# Design review: a helical minibinder for a Burkholderiales thioesterase

A binder for this Burkholderiales thioesterase faces a surface that mixes greasy side chains with charged and polar groups. It has to shield the former from water without burying the latter unpaired. Every statement about binding here was inferred from computed structures, with nothing measured.

Target sequence: MAESAQLDYVIRTGLMRDMLSRGYSFVNTSQLVRFARPVRLFSRVAVASQVIYADDKCAYFHHVFTVGTLLHAEVFVKMKFKKGRLTIAPSQLLGSFAGPKPALLQHWDDTLAAAPQDLHA

Starting 72-residue binder: MSELERAVREMRRSHRMQMRNMRRQKREFLEAAEGDEEQSERIEEQFSIAMNLNNNQYEEMELIARELAQEQ

Folding the sequences together gives this model.
């Protein structure tokens, strides 16, 4: 569910073309999932996606999944742009984010630093 | 290999990994639902939709890459 929402955002916004034209790819390094209600069907799921923060290493996406008017899930995705082994600053593709990093994302990063061996490709 | 070709290869690897992961998850769900025909049919349908969507999205990536290669 999060993977398809991520790809939809990347294709729909033109980000796929922008990164490929520069020789970049992307990887989702982590996901943070919150379920509000069980998801029973793939049909009729509405997704709202946005980039909520980015620093010089990664971008943070927020995907909200609803069925009708009811919240079913939200997923935060941590994404890196890559050129080979080189990490590309997201500002080259997404622009700059002003203001402080949301506290949730900082806590998430701190938790991941405590268990660095489980990076999802 | 060109930078475009390298990037496309990385995205193709991501596609294969996502499909492999979905096949593994499908097997696990079906095993857990063993003996429940309705739930098993539901699981088959859900994964078919998800896998088809993933394939279609990566086909769109391939079209974008082809267009970029023609612009070179």
């Amino acid at each position: 569910m999060a993977e398809s929402a991520q790809l939809d955002y990347v294709i729909r916004t033109g980000l796929m073309r922008d990164m490929l034209s520069r020789g970049y790819s992307f990887v989702n390094t982590s996901q943070l999932v919150r379920f509000a209600r069980p998801v029973r069907l793939f049909s009729r799921v509405a997704v709202a996606s946005q980039v909520i923060y980015a620093d010089d290493k990664c971008a943070y996406f927020h995907h909200v999944f609803t069925v009708g008017t009811l919240l079913h899930a939200e997923v935060f995705v941590k994404m890196k742009f890559k050129k080979g082994r080189l990490t590309i600053a997201p500002s080259q593709l997404l622009g700059s984010f002003a203001g402080p990093k949301p506290a949730l994302l900082q806590h998430w990063d701190d938790t991941l630093a405590a268990a660095p061996q489980d990076l999802h490709a | 290999m060109s930078e475009l070709e390298r990037a496309v290869r990385e995205m193709r690897r991501s596609h294969r990994m996502q499909m492999r992961n979905m096949r593994r998850q499908k097997r696990e769900f079906l095993e857990a639902a063993e003996g429940d025909e309705e739930q098993s049919e539901r699981i088959e349908e859900q994964f078919s939709i998800a896998m088809n969507l993933n394939n279609n999205q990566y086909e769109e990536m391939e079209l974008i890459a082809r267009e970029l290669a023609q612009e070179q």

Each candidate was compared with its template, the best design up to that point. Residues belong to the binder unless identified as the target's.

## 1. V8I, M17F, Q46Y

V8 grazed target L20, Q46 grazed target L41, and M17 had no steady partner. The candidate was predicted to bind much more weakly and was dropped. No reliable pose emerged, and such marginal contacts do not explain the loss.

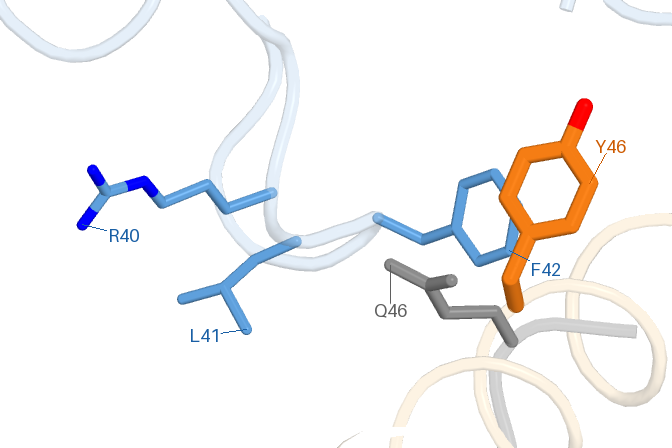
Q46Y overlaid on the template pose near target R40, L41 and F42, with the old side chain gray, the new one orange and target residues blue. Each close-up shows one of several predicted models, with close polar atoms joined by dashes; the text goes by what most predictions agree on, which may be fewer bonds.

## 2. M11L, R42Q, F47Y, I64E

M11 lay against target M16, M19, S25 and F26, and I64 against target M16 and R17. R42 brushed target L41, while F47 had no lasting contact. The set was predicted to be strongly deleterious. It could not be placed confidently, perhaps because I64E brought a charge to a largely nonpolar contact.

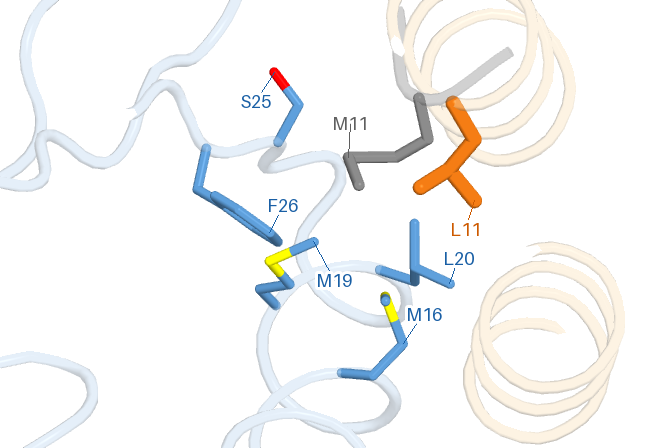
M11L overlaid on the template pose near target M16, M19 and F26.

## 3. E60D, L68Q

E60 skimmed target I11, and L68 rested on target R17, L20 and S21. Predicted affinity was much lower. The binding mode became uncertain, possibly because polar glutamine covered target L20 less well than leucine.

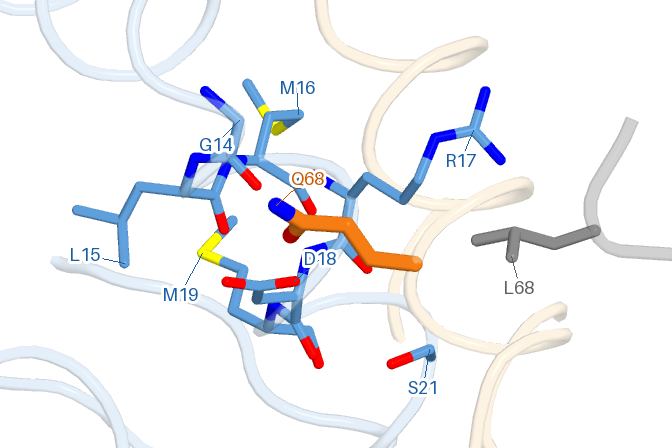
L68Q overlaid on the template pose near target R17 and S21.

## 4. R42K, F47Y, Q57M, Y58K

Q57 hydrogen-bonded to the backbone of target S4 and, like Y58, touched target L7. R42 and F47 made little or no contact. This candidate was expected to be a weaker binder. M57 met target R12 and F26, but K58 found no partner. The lost interactions may have outweighed new ones, including a hydrogen bond from E10 to target S25.

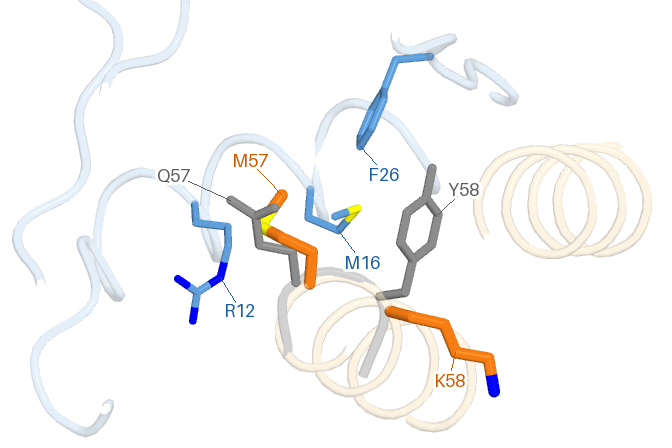
Q57M and Y58K with target R12, M16 and F26, the template overlaid on the new pose.

## 5. Q46R, L68A

Q46 lay at the fringe of target L41, while L68 covered target R17, L20 and S21. The pair was predicted to impair binding severely, leaving no dependable pose. Together with candidate 3, this suggested that the starting design relied on L68, although neither isolated it.

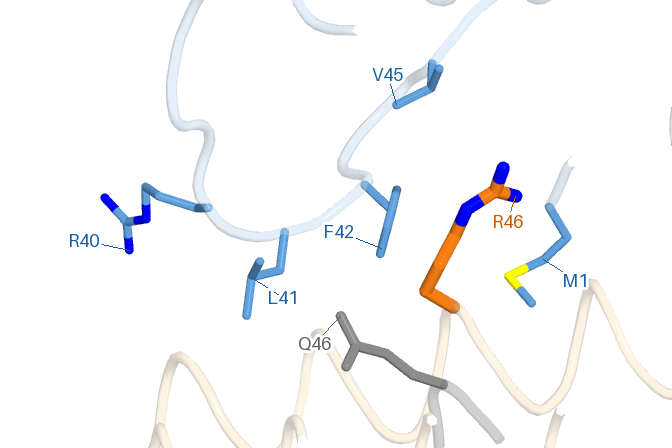
Q46R with target R40, L41 and F42.

## 6. E3D, L4V, Y58F, E60Q

E3 formed a salt bridge with target K83. L4 and Y58 contacted target L20 and L7, respectively, and E60 grazed target I11. Much weaker binding was predicted, with no trustworthy placement. The shorter side chains at positions 3 and 4 may have fallen short of their partners.

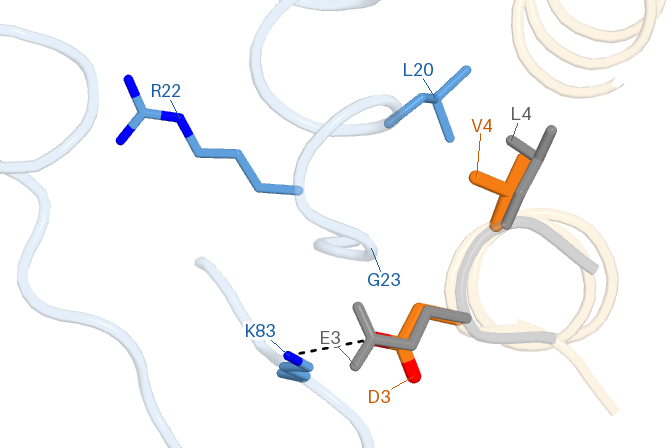
E3D and L4V with target L20, G23 and K83.

## 7. Q46E, M61F, I64V

M61 sat on target M16 and L20, I64 sat on target M16 and R17, and Q46 brushed target L41. Predicted affinity was far lower. E46 reached target V33 and V64 added target T13 and L20, but F61 kept only target L20. E67 also lost its salt bridge to target R17, so the wider coverage may have cost existing interactions.

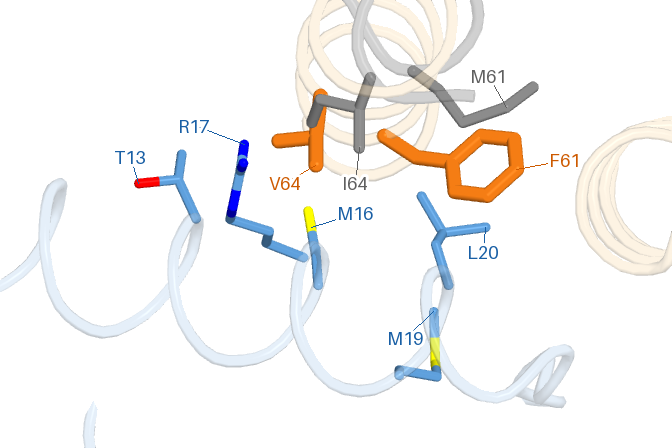
I64V and M61F with target T13, M16, R17 and L20.

## 8. L4Q, M17G, Q46R, I64M

L4 leaned on target L20 and I64 on target M16 and R17, while M17 and Q46 were peripheral. The candidate was predicted to bind more weakly. In a shifted pose, M64 added target L20 and R46 engaged target L41, but Q4, A7 and M11 each lost contacts. Glycine may also have loosened the first helix.

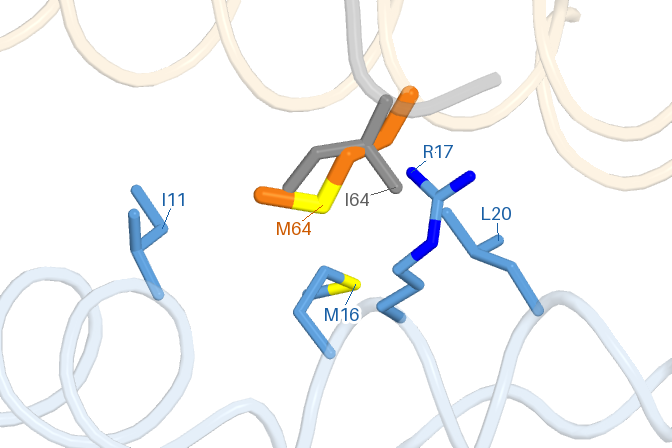
I64M with target M16, R17 and L20.

## 9. M17F, M61F, E67D

M61 contacted target M16 and L20, E67 paired with target R17, and M17 had no partner. The combination was predicted to be highly deleterious and gave no credible pose. Aspartate's shorter reach might have broken the salt bridge, but the phenylalanines could also have contributed.

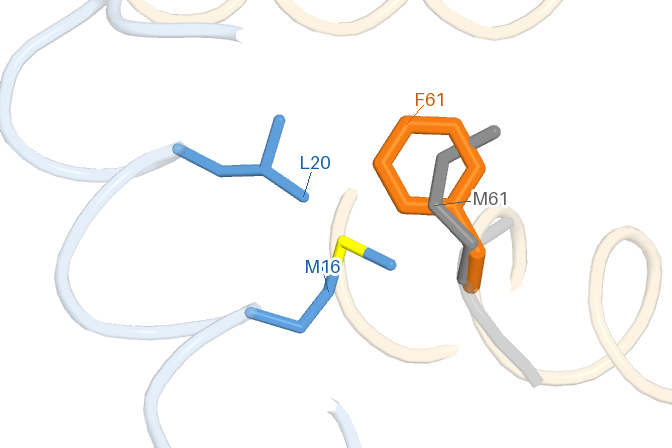
M61F overlaid on the template pose near target M16 and L20.

## 10. A50F, L53F

A50 made no consistent contact, and L53 touched target S4. A much weaker binder was expected, so the starting design remained the template. The pose moved, with F50 against target M1 and F53 against target S4 and D8. The rings were possibly too bulky for the earlier arrangement.

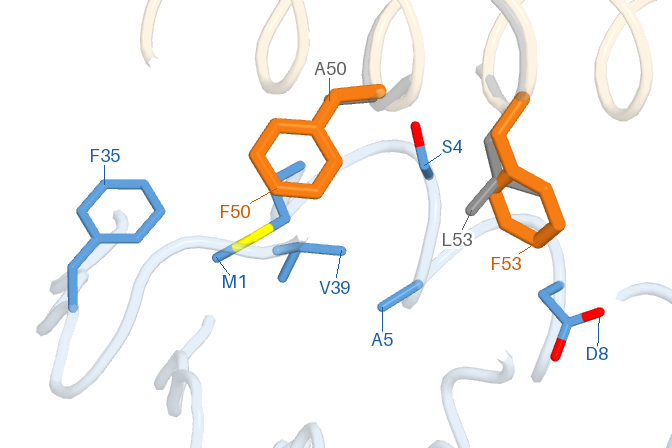
A50F and L53F with target M1, S4 and D8, the template overlaid on the new pose.

## 11. S14N, I64V

S14 only grazed target F26, while I64 rested on target M16 and R17. This candidate was predicted to bind more tightly and became the template. N14 hydrogen-bonded to the backbone of target F26 and touched target V27, while V64 added target L20. E10 gained hydrogen bonds to target S25 and G84, and Q46 settled on target V33. Asparagine probably reached a strand backbone that serine could not. Since I64V also appeared in candidate 7, S14N was the likelier contributor, though it was not isolated.

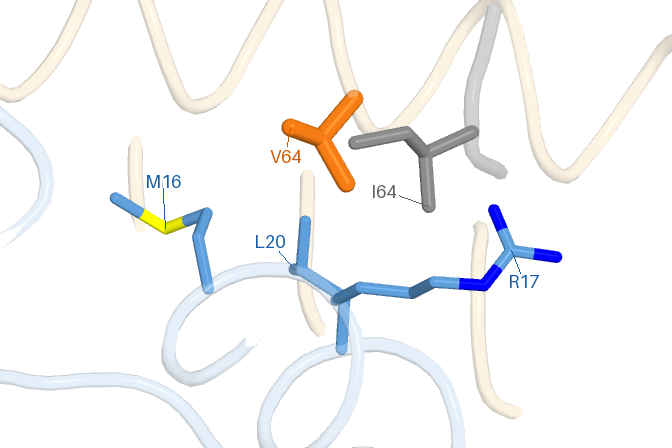
I64V with target M16, R17 and L20.

## 12. Q18I, A65F, E71D

Q18 lay along target V27 and N28, hydrogen-bonding to the latter's backbone. A65 skimmed target L20, and E71 paired with target R17. The mutations were predicted to impair binding greatly, and the pose was unresolved. One plausible cause was that isoleucine's side chain cannot hydrogen-bond.

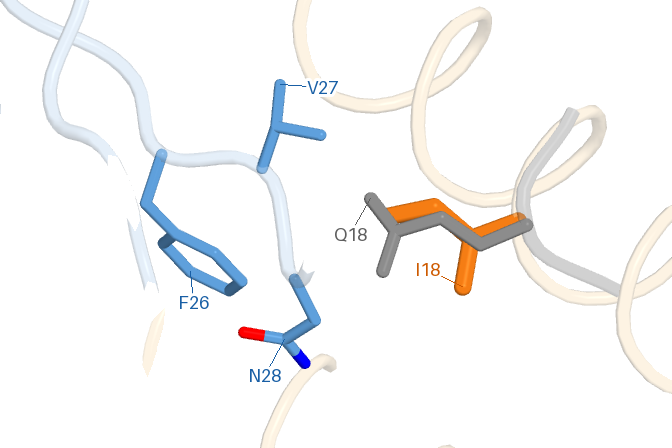
Q18I overlaid on the template pose near target F26, V27 and N28.

## 13. E3N, Q46E

E3 paired with target K83, and Q46 rested on target V33. Predicted affinity was much lower, with no reliable placement. Either losing the salt bridge or putting a carboxylate against a nonpolar valine could have been responsible.

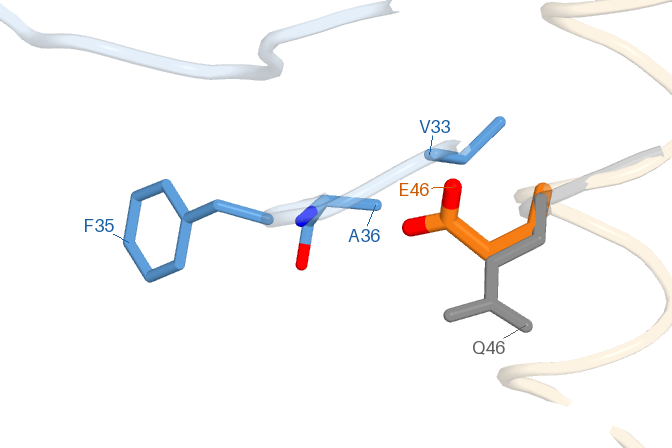
Q46E overlaid on the template pose near target V33 and F35.

## 14. E3N, A7G

E3 held its salt bridge to target K83, and A7 sat against target G23. The pair was predicted to be neutral and was not kept. N3 contacted target R22 and G23, while G7 made only glancing contacts. The salt bridge thus seemed dispensable, making Q46E the stronger suspect in candidate 13.

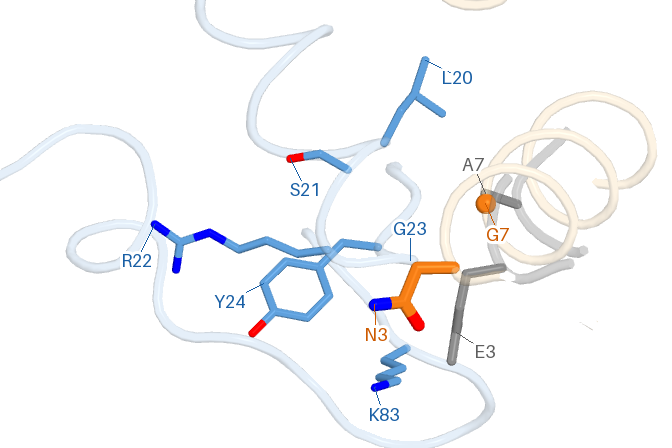
E3N and A7G with target R22, G23 and K83.

## 15. M11Q, E45D, A50K

M11 covered target M19, S25 and F26, whereas E45 and A50 merely brushed target P38 and V33, respectively. The mutations were predicted to improve binding, and all were carried forward. Q11 hydrogen-bonded to the backbone of target F26. D45 met target F35 and formed a salt bridge with target R40, while K50 lay across target Q31 and V33. Backbone pairing, charge complementarity and lysine's long aliphatic stem could each have helped.

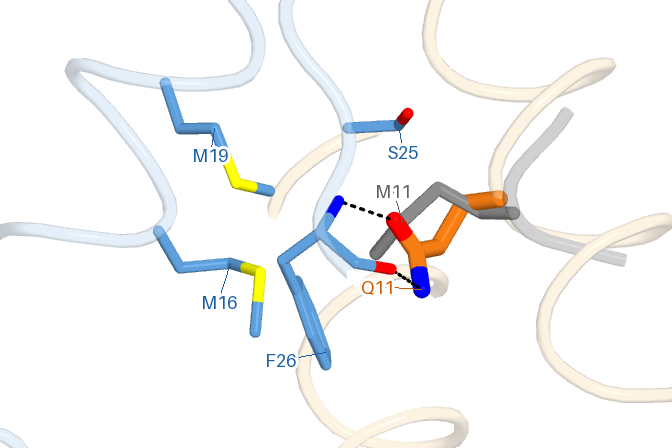
M11Q with target M19, S25 and F26.

## 16. Q11L, Q46Y, E71D

Q11 bonded to the backbone of target F26, Q46 touched target V33, and E71 paired with target R17. The candidate was expected to be a weaker binder. L11 and Y46 preserved the packing, but the backbone bond and salt bridge disappeared, and E10 and N14 lost hydrogen bonds too. Nonpolar contact apparently could not replace these polar links.

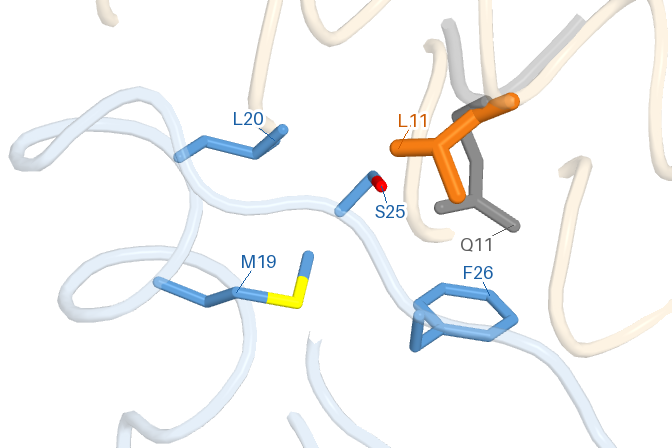
Q11L with target S25 and F26.

## 17. L53V, N56M, M61F, A65G

By now L53 sat on target Y9, H63 and V75. M61 contacted target M16 and L20, while N56 and A65 grazed target L7 and L20, respectively. Predicted affinity was higher, and this became the template. V53 fitted against target H63, F65 and V75, M56 reached target V47, and F61 spanned target M16, M19, L20 and F26, although L68 loosened. Better hydrophobic filling was a likely reason. M61F had accompanied predicted losses in candidates 7 and 9, so any benefit probably depended on its surroundings.

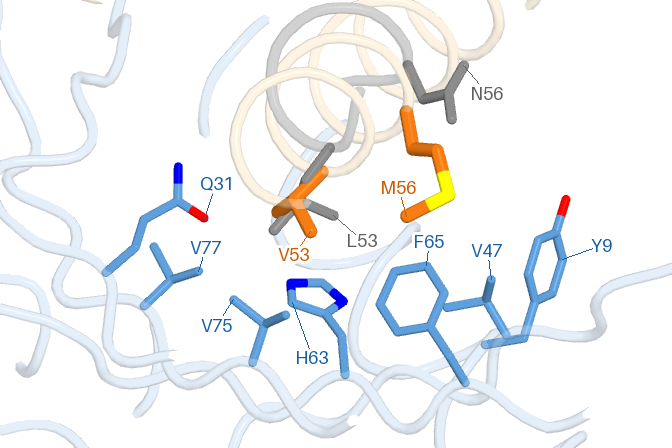
L53V and N56M with target V47, H63, F65 and V75.

## 18. E41Q, V64A

E41 skimmed target R40, and V64 touched target T13, M16, R17 and L20. Predicted affinity was essentially unchanged, and the template stayed. Q41 had no partner and A64 retained only target R17. New contacts from M56, F61 and L68 may have compensated.

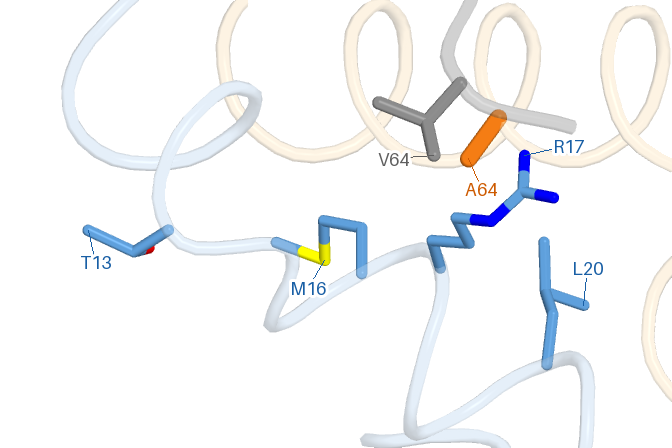
V64A with target T13, M16, R17 and L20.

## 19. E3W, A7S, Q11P, L68E

E3 engaged target R22, G23 and K83, and A7 met target L20 and G23. Q11 bonded to target F26, while L68 lightly touched target R17, L20 and S21. The candidate was predicted to bind far more weakly and had no convincing pose. Proline would remove the glutamine's hydrogen bond and probably distort the helix, though the other mutations could have shared the blame.

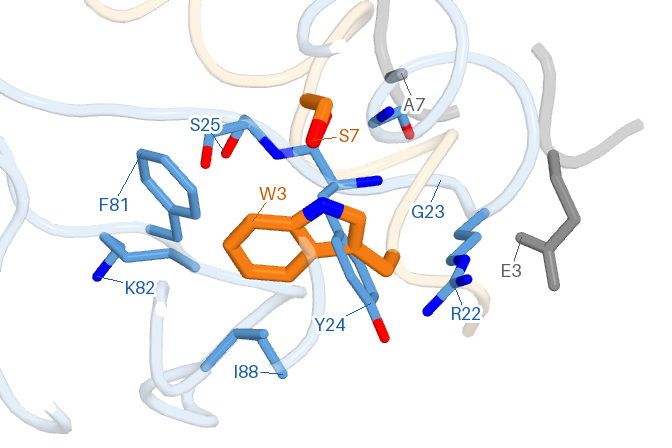
E3W and A7S overlaid on the template pose near target R22, G23 and Y24.

## What the predictions favor

Candidate 17 was the best design overall and was predicted to bind far more tightly than the start. It carried M11Q, S14N, E45D, A50K, L53V, N56M, M61F, I64V and A65G.

Its sequence: MSELERAVREQRRNHRMQMRNMRRQKREFLEAAEGDEEQSERIEDQFSIKMNVNNMQYEEFELVGRELAQEQ

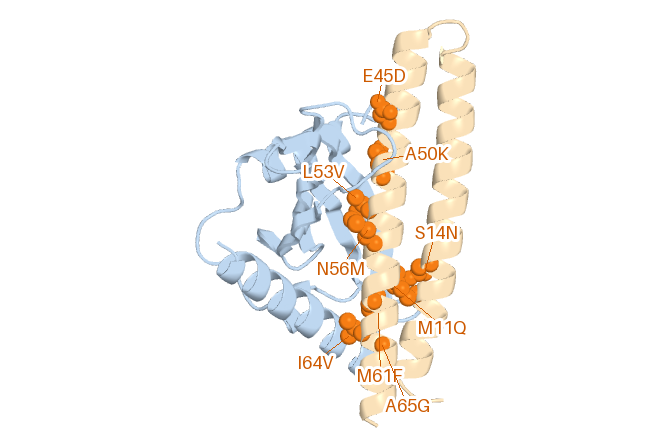
The final complex, with the target pale blue, the binder pale orange and side chains that differ from the start as orange spheres.

On the first helix, the predictions favored hydrogen-bonding side chains along the target strand from S25 to N28. The amides Q11, N14 and Q18 engaged its backbone, supported by E10.

On the second helix, they favored aliphatic I49, V53 and M56 against the sheet formed by target V33, F35, V47, H63, F65 and V75. Aromatic F61 and a small nonpolar residue at 64 suited the patch around target M16 and L20. N54 and Q57 supplied hydrogen bonds around target N28, while acidic D45, E60 and E71 paired with target R40, R12 and R17, respectively.

The predictions argued against removing the first helix's interface amides, replacing Q46 or L68, shortening E71, or placing rings at both 50 and 53. Because mutations always came in groups, each of these preferences remains an inference.